Researcher: The target is bacterial Fe2+ transport system protein A: MNLSEGNIHGKYCVISMDLAFQTQRRLQALGMTLDTEIEILHKKHNGTLAINLRGTRFALGKNISEHIEVVPCQKK

The starting nanobody, numbered sequentially along its chain, is: QVQLQESGGGLVQAGGSLRLSCAVSGSTSNIKRLDWYRQAPGKQRELVASLNYRGQIYYADSVKGRFTITRDNAKNTVYLQMNSLKPEDTAVYYCHAAVRLGPGSPKYTDYWGQGTQVTVSS

Predicted structure:
Amino acid sequence: MNLSEGNIHGKYCVISMDLAFQTQRRLQALGMTLDTEIEILHKKHNGTLAINLRGTRFALGKNISEHIEVVPCQKK
Amino acid sequence: QVQLQESGGGLVQAGGSLRLSCAVSGSTSNIKRLDWYRQAPGKQRELVASLNYRGQIYYADSVKGRFTITRDNAKNTVYLQMNSLKPEDTAVYYCHAAVRLGPGSPKYTDYWGQGTQVTVSS
Repeated sequence: MNLSEGNIHGKYCVISMDLAFQTQRRLQALGMTLDTEIEILHKKHNGTLAINLRGTRFALGKNISEHIEVVPCQKK
Repeated sequence: QVQLQESGGGLVQAGGSLRLSCAVSGSTSNIKRLDWYRQAPGKQRELVASLNYRGQIYYADSVKGRFTITRDNAKNTVYLQMNSLKPEDTAVYYCHAAVRLGPGSPKYTDYWGQGTQVTVSS
């Protein structure tokens, strides 16, 4: 599944990113790497997500979140 | 269309090793991920290892340090090397391909192999 399909309050682990190189580098600088946990805090009607990543909150547009592949986290 | 065929499953004692193979054929140009999943009796299918087209690898926590996913592009084959096997690794193992419908498309088509049984005896 991709991150844009996640539920509010769901916790997801990143397994792959298929984004333009510069976009991927920016997300990596914010701490988004493979096996990173993302919590969805809020979802706007236009598909923009508010997420928690390593304790930092920021927004992702649907055009980005659609290209982040995730699974529900298996960690406690 | 993508076809996947797993092999290499079998019975092995705890602590042993096994190497699974997945032969990949068909229209392979848009494959974005090649993955191994497993399903134990009474449990949901779970992702074990994932290899994307950029060479990035993901492992489930339960297999980190014991399993290794690799690809031989010349043979169009994906491998899962499973070391230090435990009875809890007993499952049907499935090869999976995620294929993007077109460049930049957010949509994927999933292709599954038929599965190979791995049984780890105590």

All structures and binding effects here are computed, not measured.

What does R54L+R100Y do?

Modeller: It is predicted to diminish binding sharply. In the starting design, our first template, Arg54 in CDR2 hydrogen-bonds to target Gln24 and the Leu19 backbone, while Arg100 in CDR3 forms a salt bridge with target Asp18. Leucine cannot make those hydrogen bonds, tyrosine lacks the charge, and no reliable complex emerges.

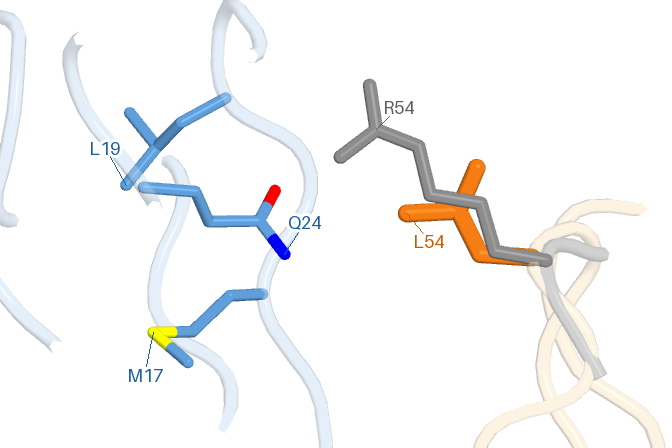
R54L overlaid on the template pose, with the old side chain gray, the new one orange and target Met17, Leu19 and Gln24 blue. Only one of the repeated predictions is pictured each time, with dashes for its possible hydrogen bonds; the text goes by what most predictions agree on, which may be fewer bonds.

Researcher: And R33L+P106N?

Modeller: The predicted effect is strongly negative. Arg33 in CDR1 lies against target Ile15 and Ser16 and pairs with Glu69; Pro106 in CDR3 rests on target Glu66. The variant's placement is uncertain, perhaps because it loses both a salt bridge and proline's rigidity.

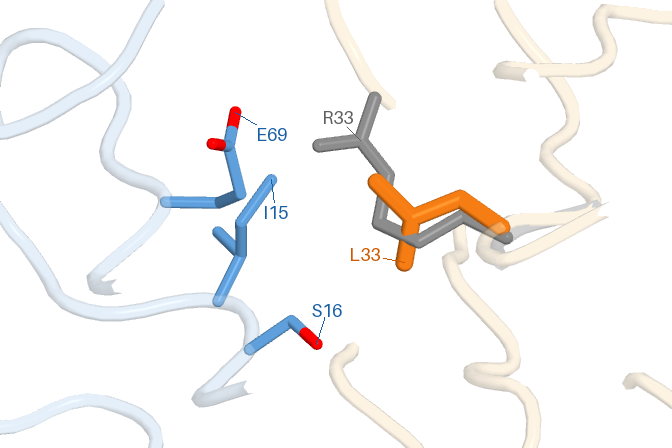
R33L overlaid on the template pose, near target Ile15, Ser16 and Glu69.

Researcher: How does R33H+R54I fare?

Modeller: It underperforms badly in silico, with no dependable docking. Histidine, short and mostly neutral, is probably a weak partner for target Glu69, and isoleucine's side chain cannot hydrogen-bond to target Leu19 or Gln24.

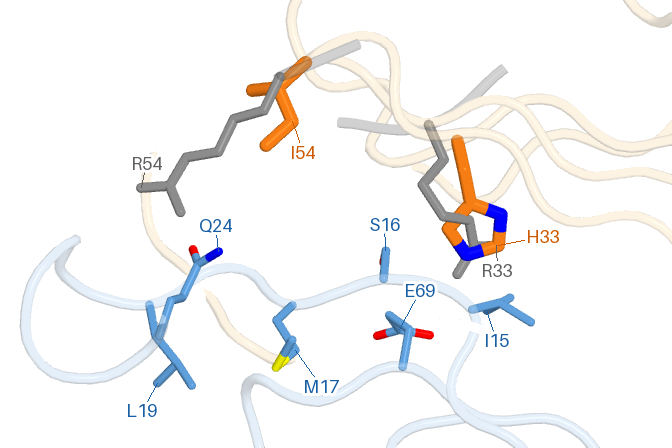
R33H+R54I with target Ile15, Ser16, Met17, Leu19, Gln24 and Glu69.

Researcher: What about R54Y+I57A?

Modeller: This is predicted to boost binding, and becomes the template. Tyr54 keeps the hydrogen bond to the target's Leu19 backbone but loses the one to Gln24. Ala57 in CDR2 only grazes target Leu34, as isoleucine did. Target Asp18 also changes partners, losing binder Tyr53 and gaining a salt bridge from binder Lys32. Neither mutation can be credited alone.

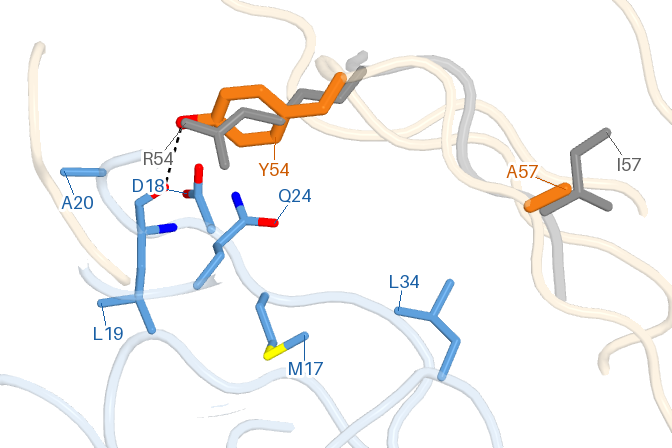
R54Y+I57A with target Met17, Asp18, Leu19, Ala20, Gln24 and Leu34.

Researcher: What happens with Y58N+R100Y?

Modeller: It is a much poorer predicted binder, with no trustworthy pose. Tyr58 in CDR2 lies against target Ile15 and Asp35, a surface that the smaller asparagine probably cannot cover. Arg100's charge pairing with target Asp18 is also removed.

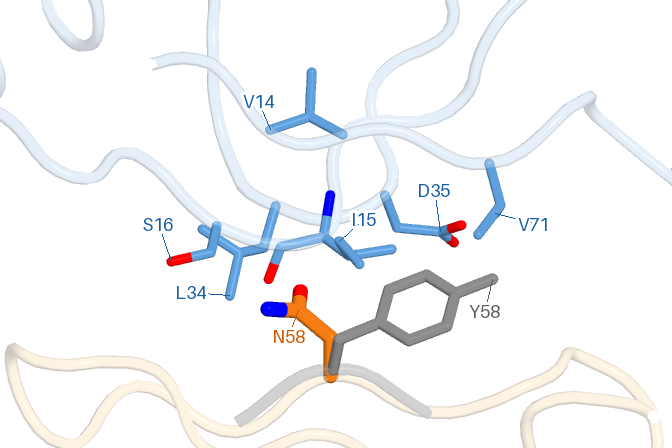
Y58N overlaid on the template pose, near target Val14, Ile15, Ser16, Leu34, Asp35 and Val71.

Researcher: And Y58W+Y108S?

Modeller: That variant outperforms the template in silico and replaces it. Trp58 keeps tyrosine's contacts, extends to target Val71 and adds a hydrogen bond to target Asp35. A broad ring with an NH donor seems suited to this mix of nonpolar and acidic residues. In CDR3, Tyr108 merely brushed target Met1 and Glu69, and serine makes no lasting contact. Binder Lys32 loses its salt bridge to target Asp18.

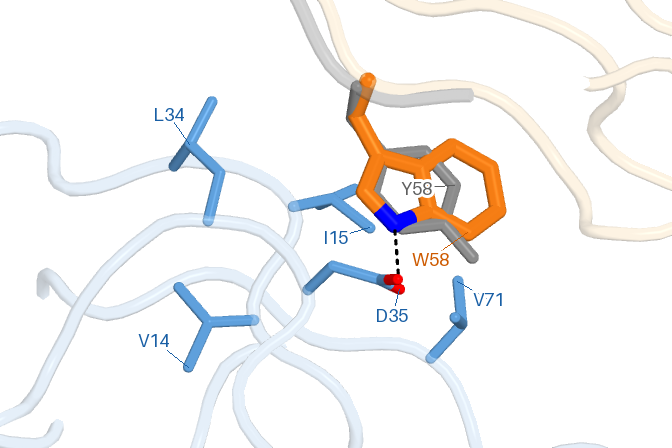
Y58W with target Val14, Ile15, Leu34, Asp35 and Val71.

Researcher: What does W58Y+G102F do?

Modeller: The predicted effect is negative. Tyrosine gives up the contact with target Val71 and the hydrogen bond to Asp35. Position 102 in CDR3 has no steady partner as either glycine or phenylalanine. This points toward tryptophan's value, although Phe102 could affect the loop's shape.

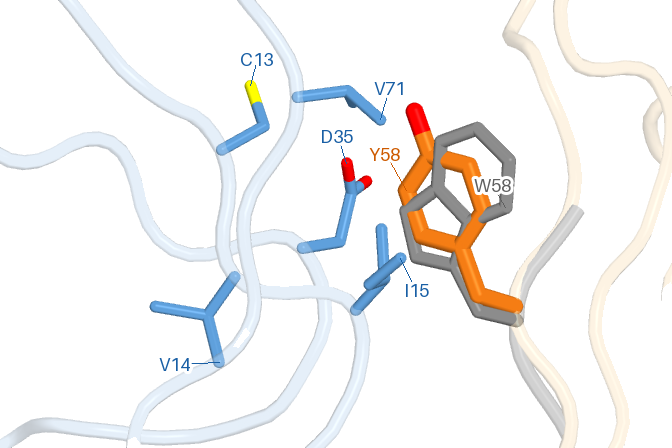
W58Y with target Cys13, Val14, Ile15, Asp35 and Val71.

Researcher: And K32H+W58Y?

Modeller: Predicted binding is greatly diminished. In this template, Lys32 in CDR1 touches target Asp18 and forms a salt bridge with Glu69; histidine retains only packing and a hydrogen bond with Glu69. Tryptophan's extra contacts disappear again. Binder Leu47 reaches target Val71, but Arg33 leaves target Ser16, and Tyr54 leaves target Leu19 and Gln24. The steeper fall than with W58Y+G102F suggests that Lys32 matters.

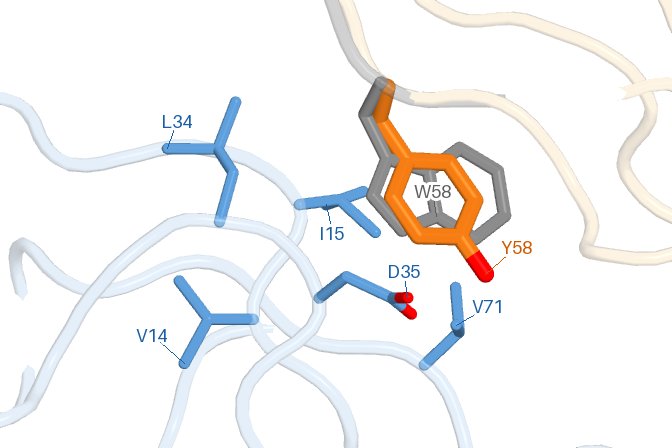
W58Y with target Val14, Ile15, Leu34, Asp35 and Val71.

Researcher: How does Y53S+Y54R compare?

Modeller: It is a better predicted binder and takes over as the template. Tyr54 was resting against target Gln24; arginine hydrogen-bonds to it while preserving the bond to the Leu19 backbone. Neither residue at neighbouring position 53 holds a steady contact. The extra bond may help, but arginine was replaced in an earlier improvement, so Ser53 or the changed surroundings may contribute.

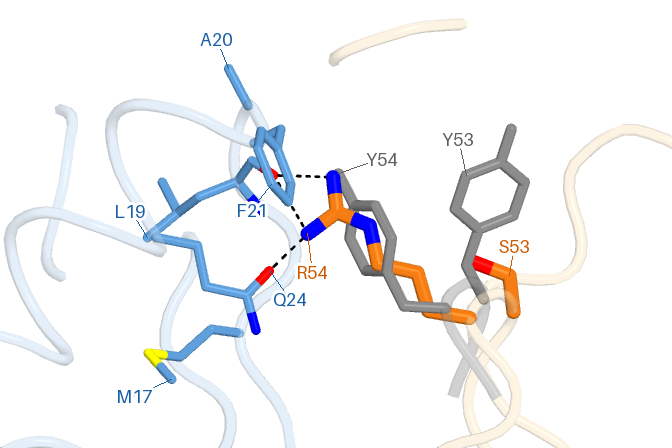
Y53S+Y54R with target Met17, Leu19, Ala20, Phe21 and Gln24.

Researcher: What about R33D+S105G?

Modeller: It falls far below the template in silico, and its pose is unresolved. Aspartate puts a negative charge where Arg33 paired with target Glu69, probably causing repulsion. Ser105 only skimmed target His67, though glycine might loosen CDR3.

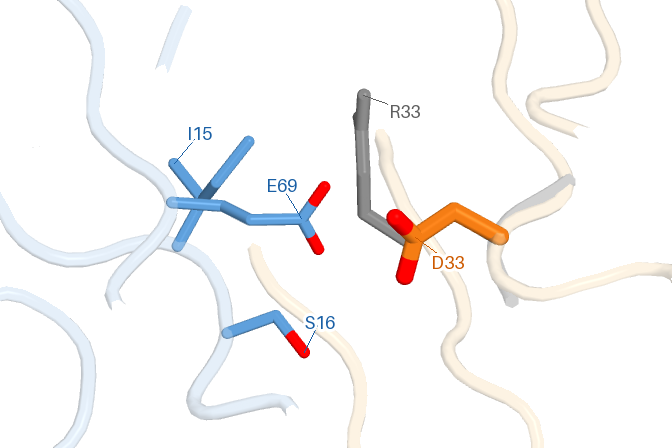
R33D overlaid on the template pose, near target Ile15, Ser16 and Glu69.

Researcher: And R54F+A57S?

Modeller: The predicted effect is about neutral, so the template stays. Phe54 trades both of arginine's hydrogen bonds for packing against target Gln24. Ser57 remains a glancing neighbour of target Leu34, which binder Gln56 now contacts. Packing can apparently stand in for those bonds.

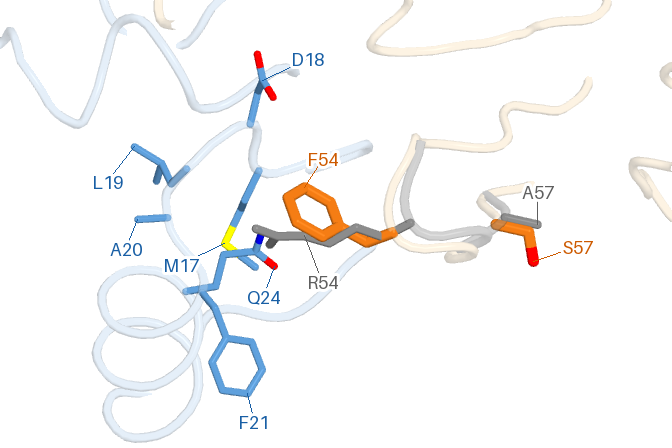
R54F+A57S with target Met17, Asp18, Leu19, Ala20, Phe21 and Gln24.

Researcher: What comes of R54S+R100W?

Modeller: The pair is predicted to diminish binding substantially. Ser54 makes no stable contact, presumably being too short, and Trp100 touches target Asp18 without a salt bridge. Binder Gln56 gains contact with target Leu34, but Lys32 and Arg33 lose packing against target Asp18 and Glu69, respectively.

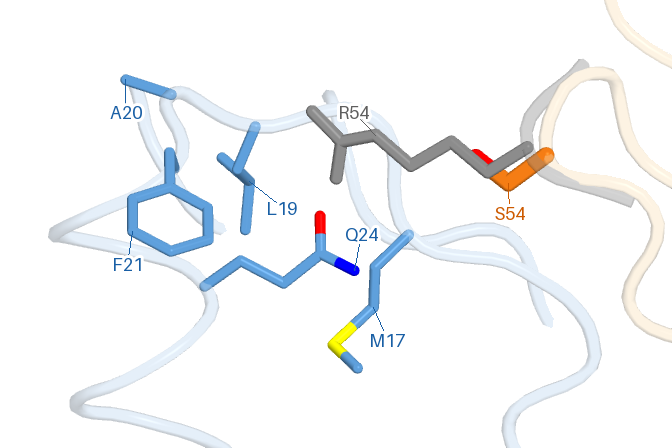
R54S with target Met17, Leu19, Ala20, Phe21 and Gln24.

Researcher: How about K32V+R33K?

Modeller: This is a far poorer predicted binder, with no credible complex. Both original residues pair with target Glu69. Valine removes one charge, while lysine keeps the other but lacks arginine's broad, flat tip. Whether Lys33 alone would be tolerated remains open.

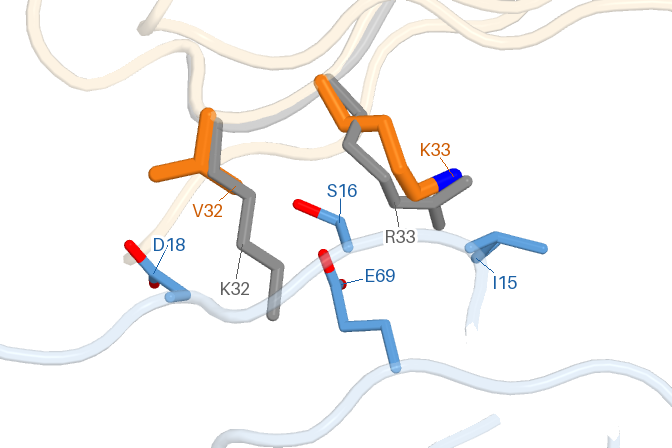
K32V+R33K overlaid on the template pose, near target Ile15, Ser16, Asp18 and Glu69.

Researcher: And R100H+P106H?

Modeller: It underperforms by a wide margin in silico. His100 loses hold of target Asp18, and His106 touches target Glu66 but not His67, whereas proline contacted both. The binder's Lys32 and Arg33 also lose packing. Arg54 picks up a salt bridge to target Asp18, apparently without compensating.

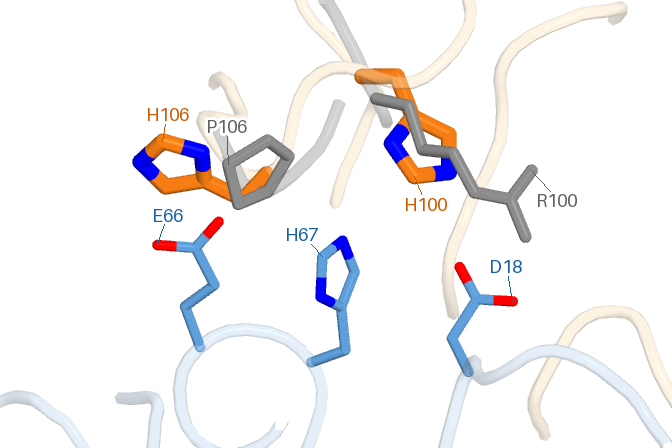
R100H+P106H with target Asp18, Glu66 and His67.

Researcher: What does K32E+N52L do?

Modeller: Its predicted effect is heavily negative, and the binder cannot be placed reliably. Glutamate would likely be repelled by target Asp18 and Glu69, while leucine cannot reproduce the hydrogen bond from Asn52 in CDR2 to target Ser16.

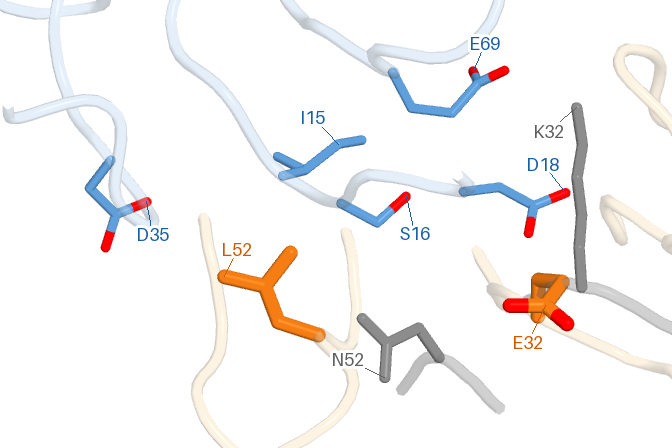
K32E+N52L with target Ile15, Ser16, Asp18, Asp35 and Glu69.

Researcher: And R33Y+P106Q?

Modeller: It is predicted to diminish binding severely, leaving no convincing pose. Tyrosine has bulk but no charge for target Glu69, and flexible glutamine may fit target Glu66 and His67 less well than proline.

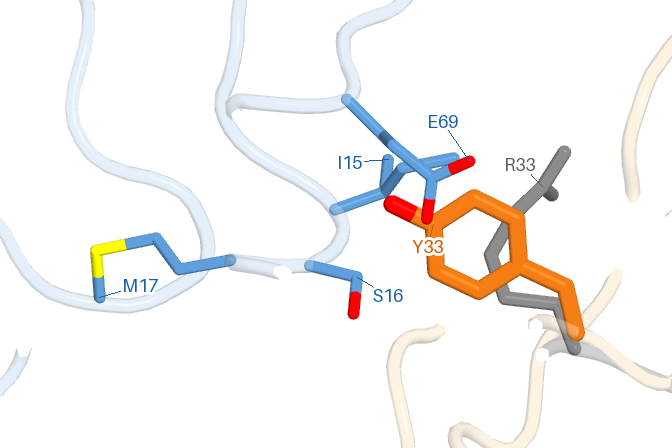
R33Y overlaid on the template pose, near target Ile15, Ser16, Met17 and Glu69.

Researcher: Which design is best overall?

Modeller: The template carrying Y53S+I57A+Y58W+Y108S, with arginine restored at 54. It is a far better predicted binder than the start, and its modelled interface is confident.

Its sequence is: QVQLQESGGGLVQAGGSLRLSCAVSGSTSNIKRLDWYRQAPGKQRELVASLNSRGQAWYADSVKGRFTITRDNAKNTVYLQMNSLKPEDTAVYYCHAAVRLGPGSPKSTDYWGQGTQVTVSS

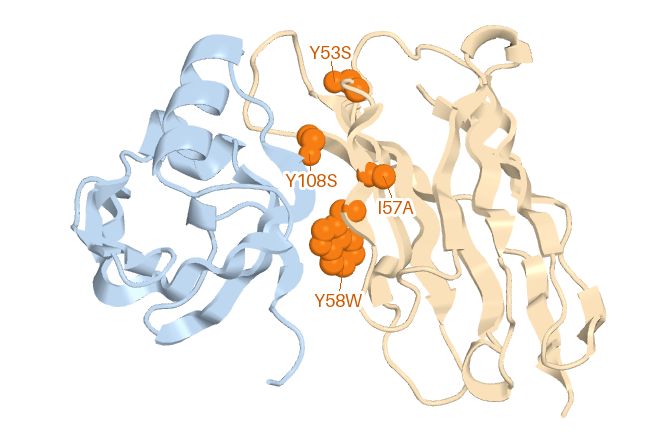
The final complex, with the target pale blue, the binder pale orange and side chains differing from the start as orange spheres.

Researcher: What does this target want from a binder?

Modeller: The predictions favor long, positive side chains facing its acidic residues: binder Lys32 and Arg33 at target Glu69, and Arg100 at target Asp18. Framework Lys64 pairs with target Asp35, though binder Asp61 leaves a like charge nearby.

At binder position 58 they favor tryptophan, covering target Ile15 and Val71 and hydrogen-bonding to Asp35, with framework Leu47 also against Ile15. Position 54 suits arginine or an aromatic ring reaching toward target Leu19 and Gln24. Binder Asn52 at target Ser16, and Pro106 at target Glu66 and His67, appear worth keeping. Small residues suffice at binder positions 53, 57 and 108.

They disfavor replacing binder residues 32, 33 or 100, particularly with neutral or acidic side chains, as well as shrinking 58 or putting leucine, isoleucine or serine at 54. Because every variant carries two mutations, these preferences for single positions remain inferences.